Designing a minibinder for a Pseudomonas glycoside hydrolase family protein

The binder covers a mostly helical patch on a glycoside hydrolase family protein from an unclassified Pseudomonas. The surface mixes leucine, proline, alanine and glycine with polar and charged side chains, and short loops connect its helices. None of the binders described here has been made or assayed, so every structure and every effect on binding is a computed prediction.

Target sequence: MNRTRLSKQLGVDEGRKRRIYRDTVGKWTVGVGRNIEDRGLRDDEIDLMLSNDIDEALGTARALLPNFDKLDEVRQEVVVNMAFNLGMTRLGGFRKFLAALNAFNYARAADEMESSMWFKQVGDRARRLVYAMREGKFQ

Starting binder, 65 residues: NDDDDSYEGTPEQAKSYMLAVALAAAHKEGKITEDEAKEIIKKSASSDKDKDFMLEVFNTLIKNQ

In silico complex, binder last:
């Protein structure tokens, strides 16, 4: 079997869709004819998606914080976690939080996180991230 | 809690922050003077509050260059 040739033929026959659509029998489908509703994703597919999504969040964090690489690993992970959750636009509007991090004022950054609407809405995740920002370690 | 600044923000707030960051980067590269960057901030800001915030961001970043 010629795998490369077959992959091209399946791409033509099924299409290559970046967004979900309903197939001819009404199932949510994506990619090259993947019935995502019934088949879902494999663990290796989930891991690849997570890896790509972390890379995007890391790009967001570096764009918003020019001194991101000077942060310790714990604060880097807090910022990337927030970027993953909020995205560029929402995290970019956390002006006092970002200003505190630009000055390496972690206590102030944690206070700004804790006083935010995000903190009130996200619950336990936000509490853990505030602790990590303030203390420089995970619980 | 502070005003709208304590929320996850709006596209306009993100644009103001990112302009200040971009100007600090341009200054680090020698493409723009400190005075030129500050004039752009003053002309671009939507309010005195926005201007003061953008200047704070810019000044903090160039101090740490």
């Amino acid at each position: 079997m010629n795998r490369t040739r077959l992959s091209k033929q399946l791409g033509v026959d099924e299409g290559r869709k970046r967004r979900i659509y309903r197939d001819t029998v009404g199932k949510w489908t994506v990619g090259v004819g993947r019935n995502i509703e019934d088949r879902g994703l494999r663990d290796d597919e989930i891991d690849l998606m997570l890896s790509n999504d972390i890379d995007e969040a890391l790009g967001t964090a570096r764009a918003l914080l020019p001194n991101f690489d000077k942060l310790d690993e714990v604060r880097q992970e807090v910022v990337v976690n927030m970027a993953f959750n909020l995205g560029m636009t929402r995290l970019g509007g956390f002006r006092k939080f970002l200003a505190a991090l630009n000055a390496f004022n972690y206590a102030r950054a944690a206070d700004e996180m804790e006083s935010s609407m995000w903190f009130k809405q996200v619950g336990d995740r936000a509490r853990r991230l505030v602790y990590a920002m303030r203390e420089g370690k995970f619980q | 809690n502070d005003d709208d600044d304590s929320y996850e923000g709006t596209p306009e707030q993100a644009k103001s922050y990112m302009l200040a960051v971009a100007l600090a980067a341009a200054h680090k590269e020698g493409k723009i003077t400190e005075d030129e960057a500050k004039e752009i901030i003053k002309k671009s800001a939507s309010s005195d509050k926005d201007k003061d915030f953008m200047l704070e961001v810019f000044n903090t970043l160039i101090k740490n260059q």

At the start, the binder's N-terminal loop lies near target R90, F94, R95 and M117. Its first helix runs across target T89, G92, L64 and P66, and its third helix meets target R95, P66, N102 and A103. Each round alters the best design so far and is compared with it. Changes always refer to binder residues.

Round 1. Under E8S, predicted affinity for the target holds steady. Binder E8, in the N-terminal loop, forms a salt bridge with target R90 and rests against F94, while the shorter, neutral serine makes no lasting contact. The bridge apparently adds little, as is common when a charge pair must compete with water. The starting design stays in place.

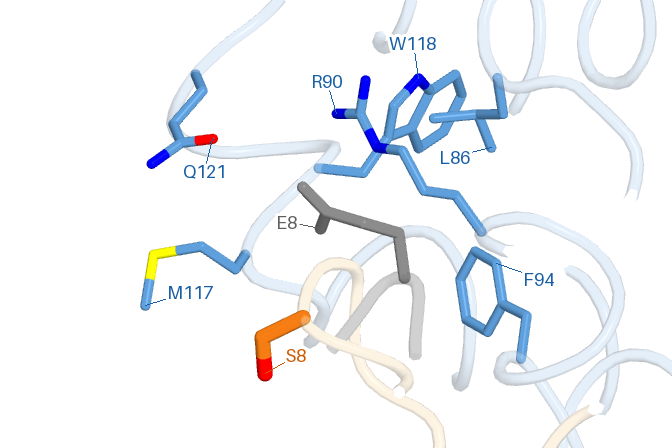
E8S with target L86, R90, F94, M117, W118 and Q121; in close-ups the old side chain is gray, the new one orange and the target's residues blue. Each close-up shows one of several predicted models, with close polar atoms joined by dashes; only those that persist from model to model count as bonds in the text.

Round 2. Per the model, N1T probably leaves recognition of the target intact. This is the very tip of the binder's N-terminal loop, and neither asparagine nor threonine stays in touch with the target. One small polar residue presumably serves as well as another here, and the change is not kept.

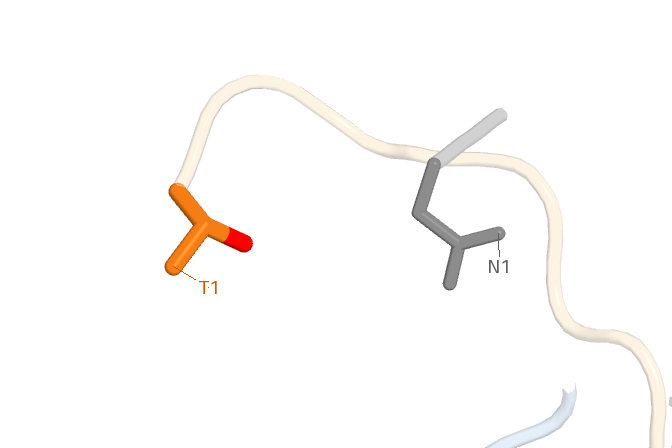
N1T, with the old binder laid onto the new pose and no target residue near enough to draw.

Round 3. Taken as a pair, Y7D/N64T may well bind the target more tightly than the starting design, according to the prediction. In the loop, binder Y7 leans on target M117. Its replacement, D7, nestles against target F94 and K96, hydrogen-bonds to the backbone of R95, K96 and F97, and makes a main-chain hydrogen bond with M117. A carboxylate is well suited to backbone NH groups near the start of a helix, which may outweigh the nearby negative charge of target E112.

In the third helix, binder N64 bonds to the backbone of target N102, whereas T64 bonds to N67 and, through its own backbone, to K70. Binder D5 and G9 also gain backbone hydrogen bonds, to target K96 and G93 respectively, and binder Q13 now touches G93. The credit cannot be divided between the changes, and both are carried forward.

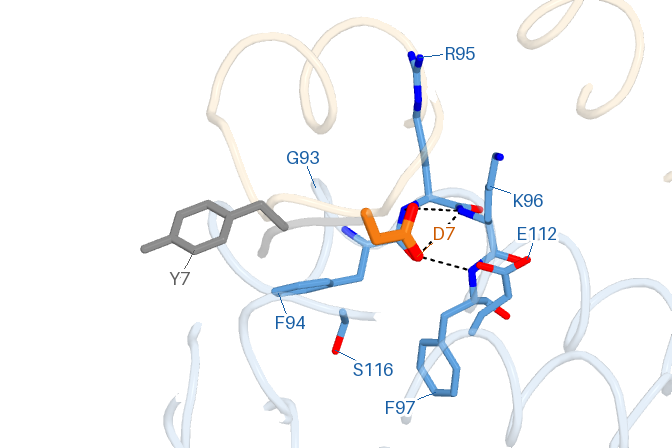
Y7D with target G93, F94, R95, K96, F97, E112 and S116.

Round 4. For Q13N/T64N, the model expects binding to fall. In the first helix, the shorter N13 meets target G93 and R95 just as Q13 does. Restoring binder N64 recovers the bond to the backbone of target N102 and keeps the one to K70, but gives up N67. Binder D7 also loses its main-chain bond with target M117, and binder Q65 leaves target P66. Either change could be responsible, so Q13 and T64 both stay.

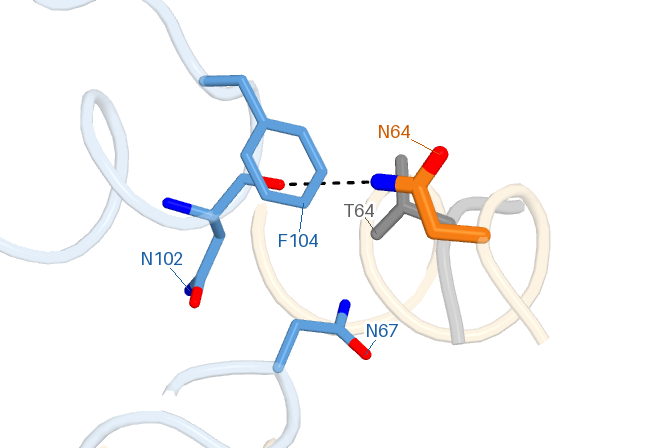
T64N with target N67, N102 and F104.

Round 5. The L61I variant's modelled grip on the target is no tighter or looser than before. Leucine and isoleucine both sit against target P66 and N102 from the binder's third helix. They are equally large and similarly hydrophobic, so this site seems indifferent to where the side chain branches. L61 is retained.

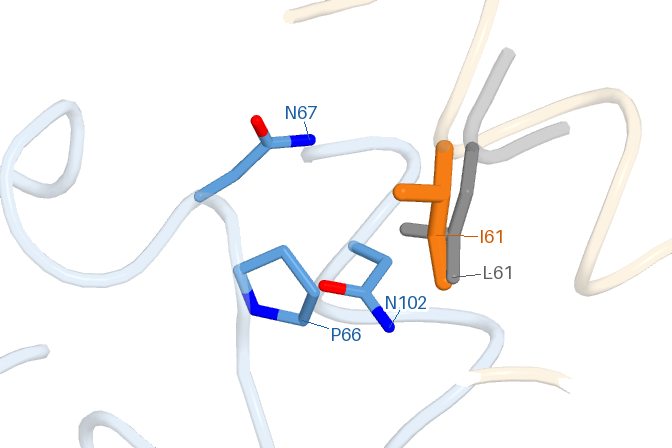
L61I with target P66, N67 and N102.

Round 6. What F53D produces, where the target is concerned, is weaker predicted binding. From the third helix, binder F53 covers target R95, K96 and A99. Aspartate touches only R95, with which it forms a salt bridge. Binder E8 gains contact with target F94, but binder D7 loses that contact and its bonds to the backbone of R95 and K96. Arginine and lysine have long hydrocarbon stems, and covering those may be worth more here than pairing with a charged tip. F53 stays.

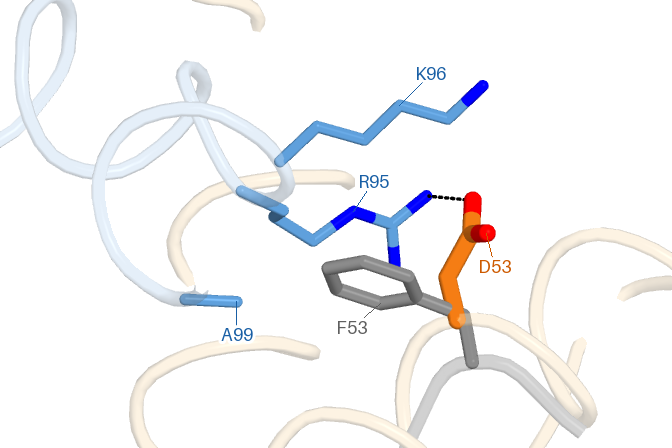
F53D with target R95, K96 and A99.

Round 7. Under T10V, computed affinity for the target goes down. Both residues only graze target T89 and G93, yet the binder loop loses its main-chain bonds from D7 to target M117 and from G9 to target G93. Valine has threonine's shape without its hydroxyl. Since position 10 sits just before the first helix, that hydroxyl may cap the helix and steady the loop. The change is dropped.

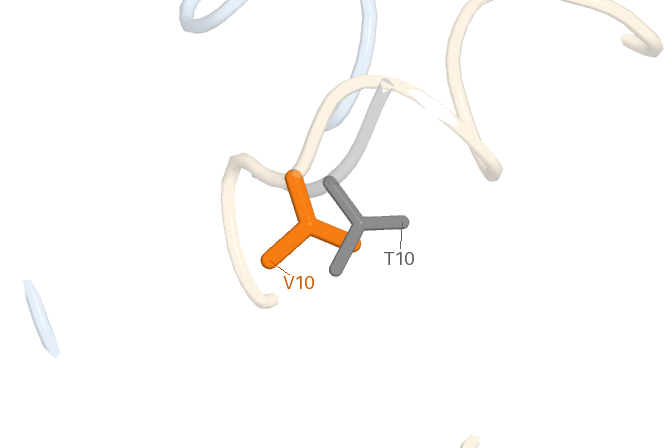
T10V, with no target residue close enough to be drawn.

Round 8. Per the model, D7E probably impairs recognition of the target. Binder D7 fits against target F94 and K96 and bonds to the backbone of R95, K96, F97 and M117. Glutamate merely brushes G93 and R95. Binder D5 also loses its bond to target K96, though binder E8 picks up contact with target F94. The charge is unchanged, so the extra methylene likely spoils a fit that depends on aspartate's short reach. D7 is kept.

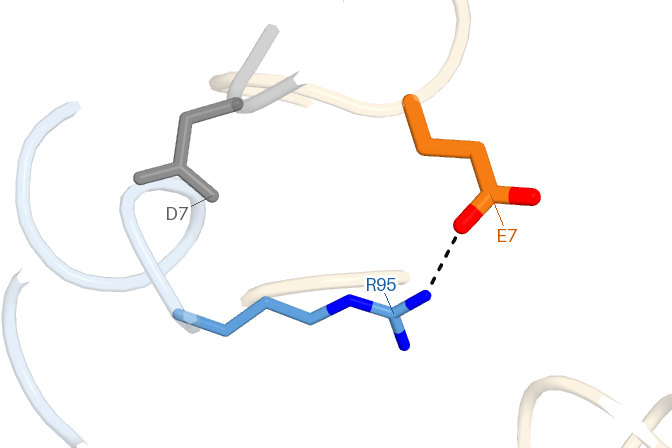
D7E beside target R95, with the old binder laid onto the new pose.

Round 9. Taken alone, the Y17E variant is predicted to bind the target far less tightly than the best design so far. Binder Y17, in the first helix, lies against target L64, R95 and L98 and hydrogen-bonds to N102 and the backbone of L64. With glutamate, the model cannot place the binder reliably, so there are no new contacts to read. Trading a large ring for a charge beside these leucines is a plausible cause. Y17 remains.

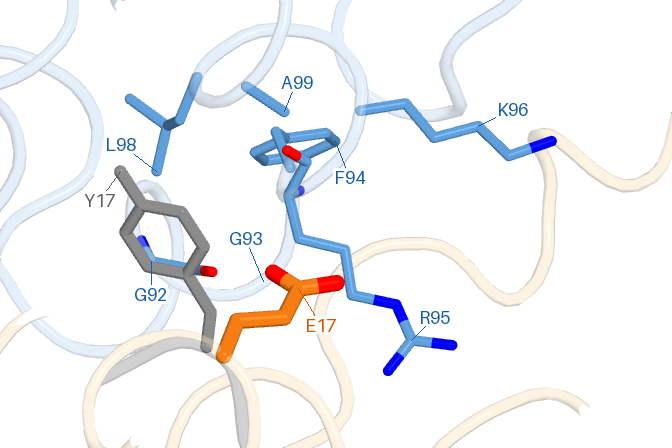
Y17E laid onto the earlier design's pose, with target G92, G93, F94, R95, K96, L98 and A99.

Round 10. For Q13F/F53A, the model expects binding to fall sharply. Before the changes, binder Q13 rests on target G93 and R95, and binder F53 on target R95, K96 and A99. Afterward, no dependable arrangement of the complex emerges. A ring at 13 might crowd the target, and alanine at 53 might leave it uncovered, but this round cannot separate those ideas. Neither change is adopted.

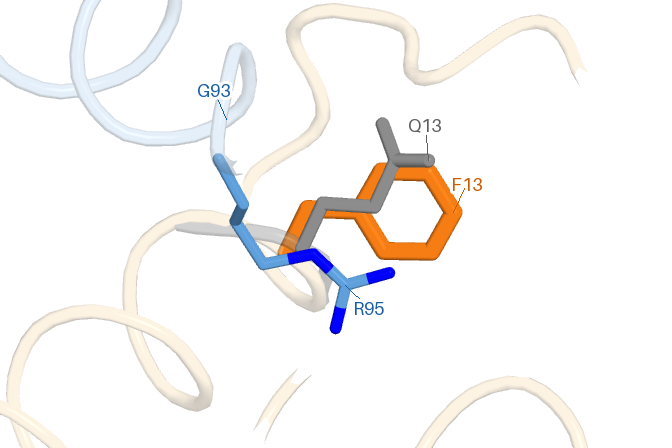
Q13F with target G93 and R95.

Round 11. The A14M/Y17F variant's predicted grip on the target is far looser than before, and its position on the target becomes uncertain. Both changes lie in the first helix. Binder A14 sits against target G92, where close approach may leave no room for methionine. Phenylalanine at 17 keeps the ring but lacks the hydroxyl for bonding to target L64 and N102. Either could explain the loss, and both are discarded.

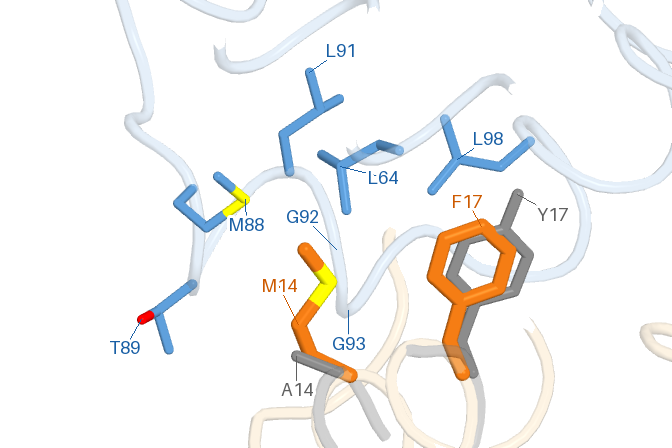
Y17F and A14M laid onto the earlier design's pose, with target L64, M88, T89, L91, G92, G93 and L98.

Round 12. What S6H produces in the model is essentially unaltered binding. In the loop, binder S6 only skims target K96 and S115, while histidine rests against S115 and hydrogen-bonds to its backbone. A new bond need not bring a net gain, perhaps because it replaces bonds to water. S6 stays.

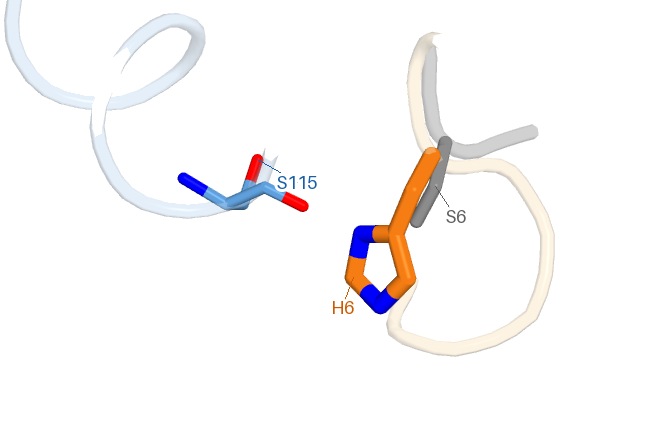
S6H with target S115.

Round 13. Under S16V, predicted affinity for the target goes up. Binder S16, in the first helix, hydrogen-bonds to target R95, whereas valine makes only glancing contact with it. The contacts do not explain the gain. Valine might improve the binder's own packing or free the arginine for other partners, but these are guesses. S16V joins the best design so far.

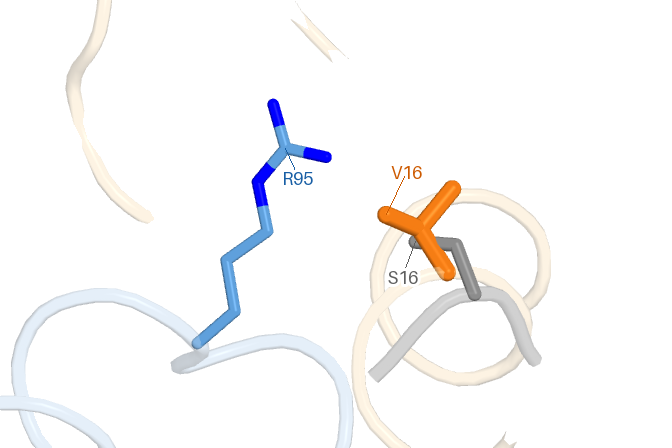
S16V with target R95.

Round 14. Per the model, Y17M/K49E probably impairs recognition of the target severely, and no trustworthy bound structure results. Methionine is hydrophobic but offers neither the flat ring nor the hydroxyl that binder Y17 presents to target L64, R95, L98 and N102. Binder K49, in the third helix, has only marginal contact with target R95. That makes position 17 the likelier cause, in line with its earlier replacements, although the charge reversal cannot be excluded. Neither change is kept.

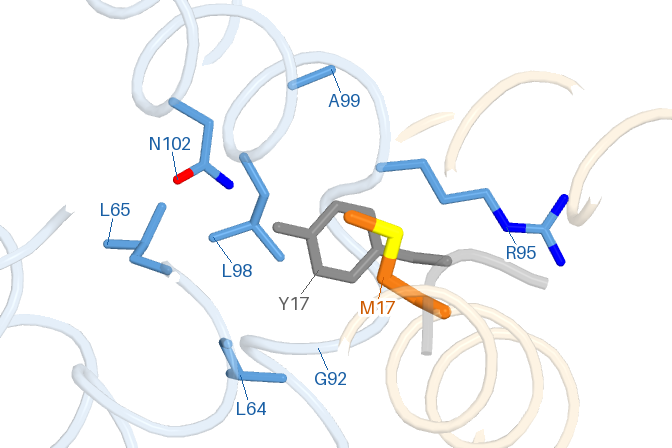
Y17M with target L64, L65, G92, R95, L98, A99 and N102.

Round 15. Taken alone, the F53L variant may well bind the target more tightly than the best design so far, the model suggests. Binder F53 now contacts target R95 and A99, while leucine lies against R95 and K96. Binder D5 leaves target K96 and forms a salt bridge with R95, as binder D50 loses its own. The backbones of binder D5 and S6 also bond to R95. Unlike aspartate, leucine keeps the site hydrophobic, and being smaller than phenylalanine it may let the arginine settle against the loop. F53L is carried forward.

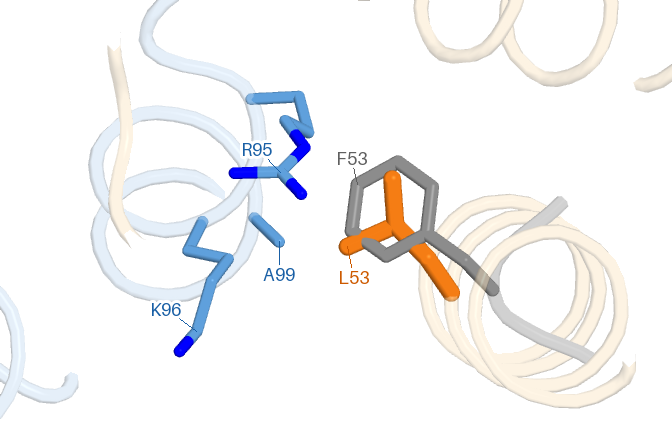
F53L with target R95, K96 and A99.

Round 16. For E8W/T60R, the model expects binding to fall steeply and finds no convincing placement for the binder. In the loop, binder E8 lightly touches target G93, F94 and M117. In the third helix, binder T60 sits snugly against target N102 and A103. Both replacements are much larger and could crowd the interface. Position 8 tolerated serine, but that says little about tryptophan, so the cause stays unresolved. Both changes are dropped.

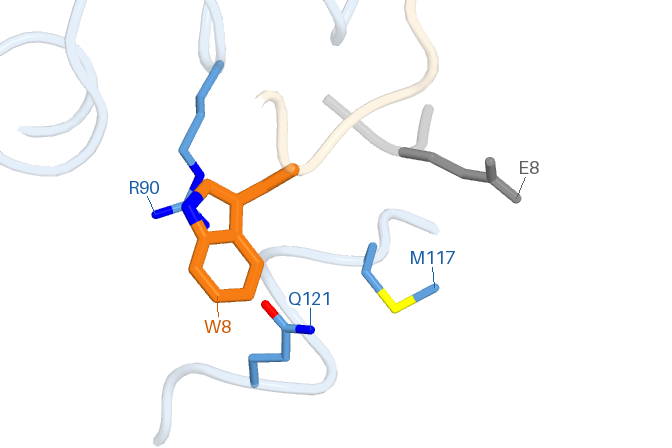
E8W laid onto the earlier design's pose, with target R90, M117 and Q121.

Round 17. The E56Y/L61G variant's computed grip on the target is much looser than before. In the third helix, tyrosine trades binder E56's salt bridge with target R108 for contact with A99, and glycine abandons binder L61's contacts with target P66 and N102. Binder Y17 and T60 also lose their respective bond and contact with target N102, and binder T64 its bond to target K70. Glycine removes hydrophobic bulk and tends to destabilize helices, which could explain the wider loosening, though E56Y may contribute. Neither is kept.

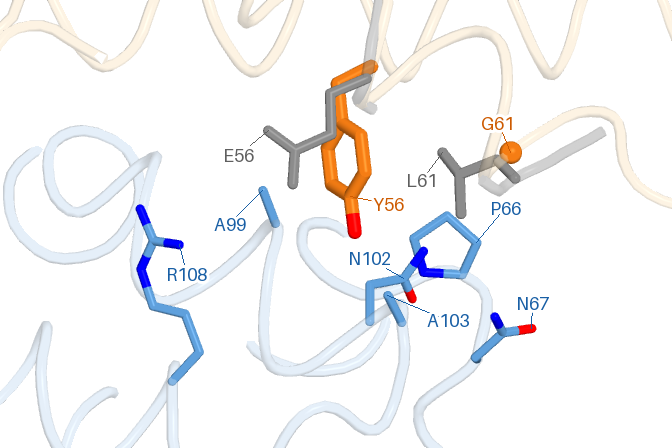
E56Y and L61G with target P66, N67, A99, N102, A103 and R108.

Round 18. What N1K produces, where the target is concerned, is predicted binding that is about the same. Like asparagine, lysine at the tip of the binder forms no persistent contact with the target. Even an added charge seems to matter little at this position, and N1 stays.

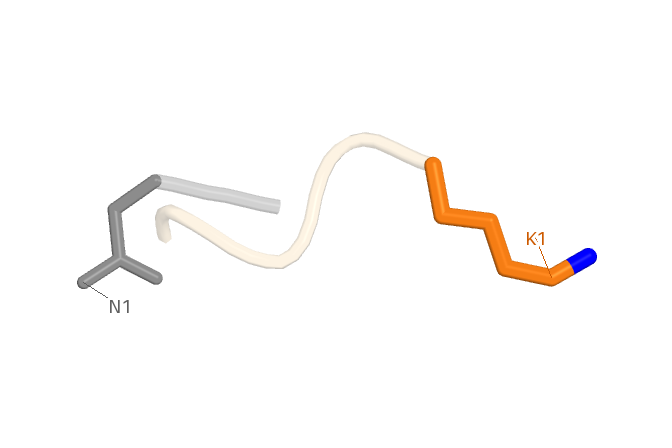
N1K, with the old binder laid onto the new pose and no target residue within drawing range.

The best design overall carries Y7D/S16V/F53L/N64T. It is predicted to bind far better than the starting design, and its interface is modelled with confidence.

Final binder: NDDDDSDEGTPEQAKVYMLAVALAAAHKEGKITEDEAKEIIKKSASSDKDKDLMLEVFNTLIKTQ

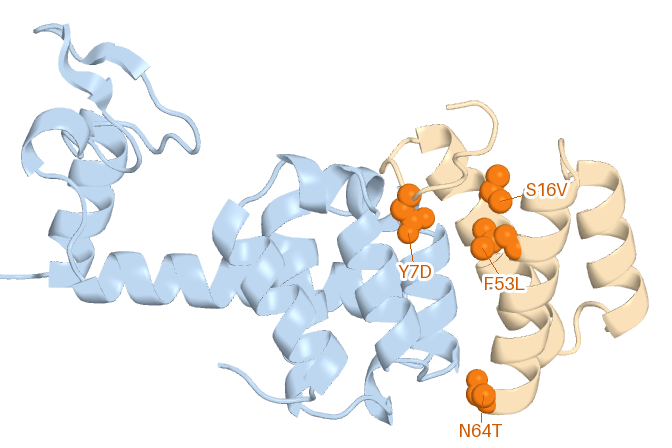
The whole final complex, with the target pale blue, the binder pale orange and the side chains that differ from the start as orange spheres.

The predictions favor a binder that meets this target with both its N-terminal loop and its helices. In the loop, they favor a short carboxylate at binder position 7, bonding to the backbone of target R95, K96 and F97, with threonine at 10 apparently supporting the loop's shape. Binder D5 and D7 both pair with target R95 in the final model. In the first helix, they favor tyrosine at 17, with its ring against target L64 and L98 and its hydroxyl available for hydrogen bonds, and valine over serine at 16, for reasons that remain unclear.

In the third helix, the predictions favor a medium-sized hydrophobic residue at binder position 53, over target R95 and K96, and accept leucine or isoleucine at 61, against target P66 and N102. Binder Q13, A14, E56, T60 and T64 are sensible to retain, though they were only changed in pairs. Positions 1, 6 and 8 tolerate the small or polar replacements tried.

The clearest things to avoid are glutamate at 7 or 17, valine at 10 and aspartate at 53. Paired changes also argue for caution with bulky residues at 8, 13, 14 and 60, and with alanine at 53 or glycine at 61. Overall, the predictions favor close fit, backbone hydrogen bonds and hydrophobic cover more than simply adding a salt bridge.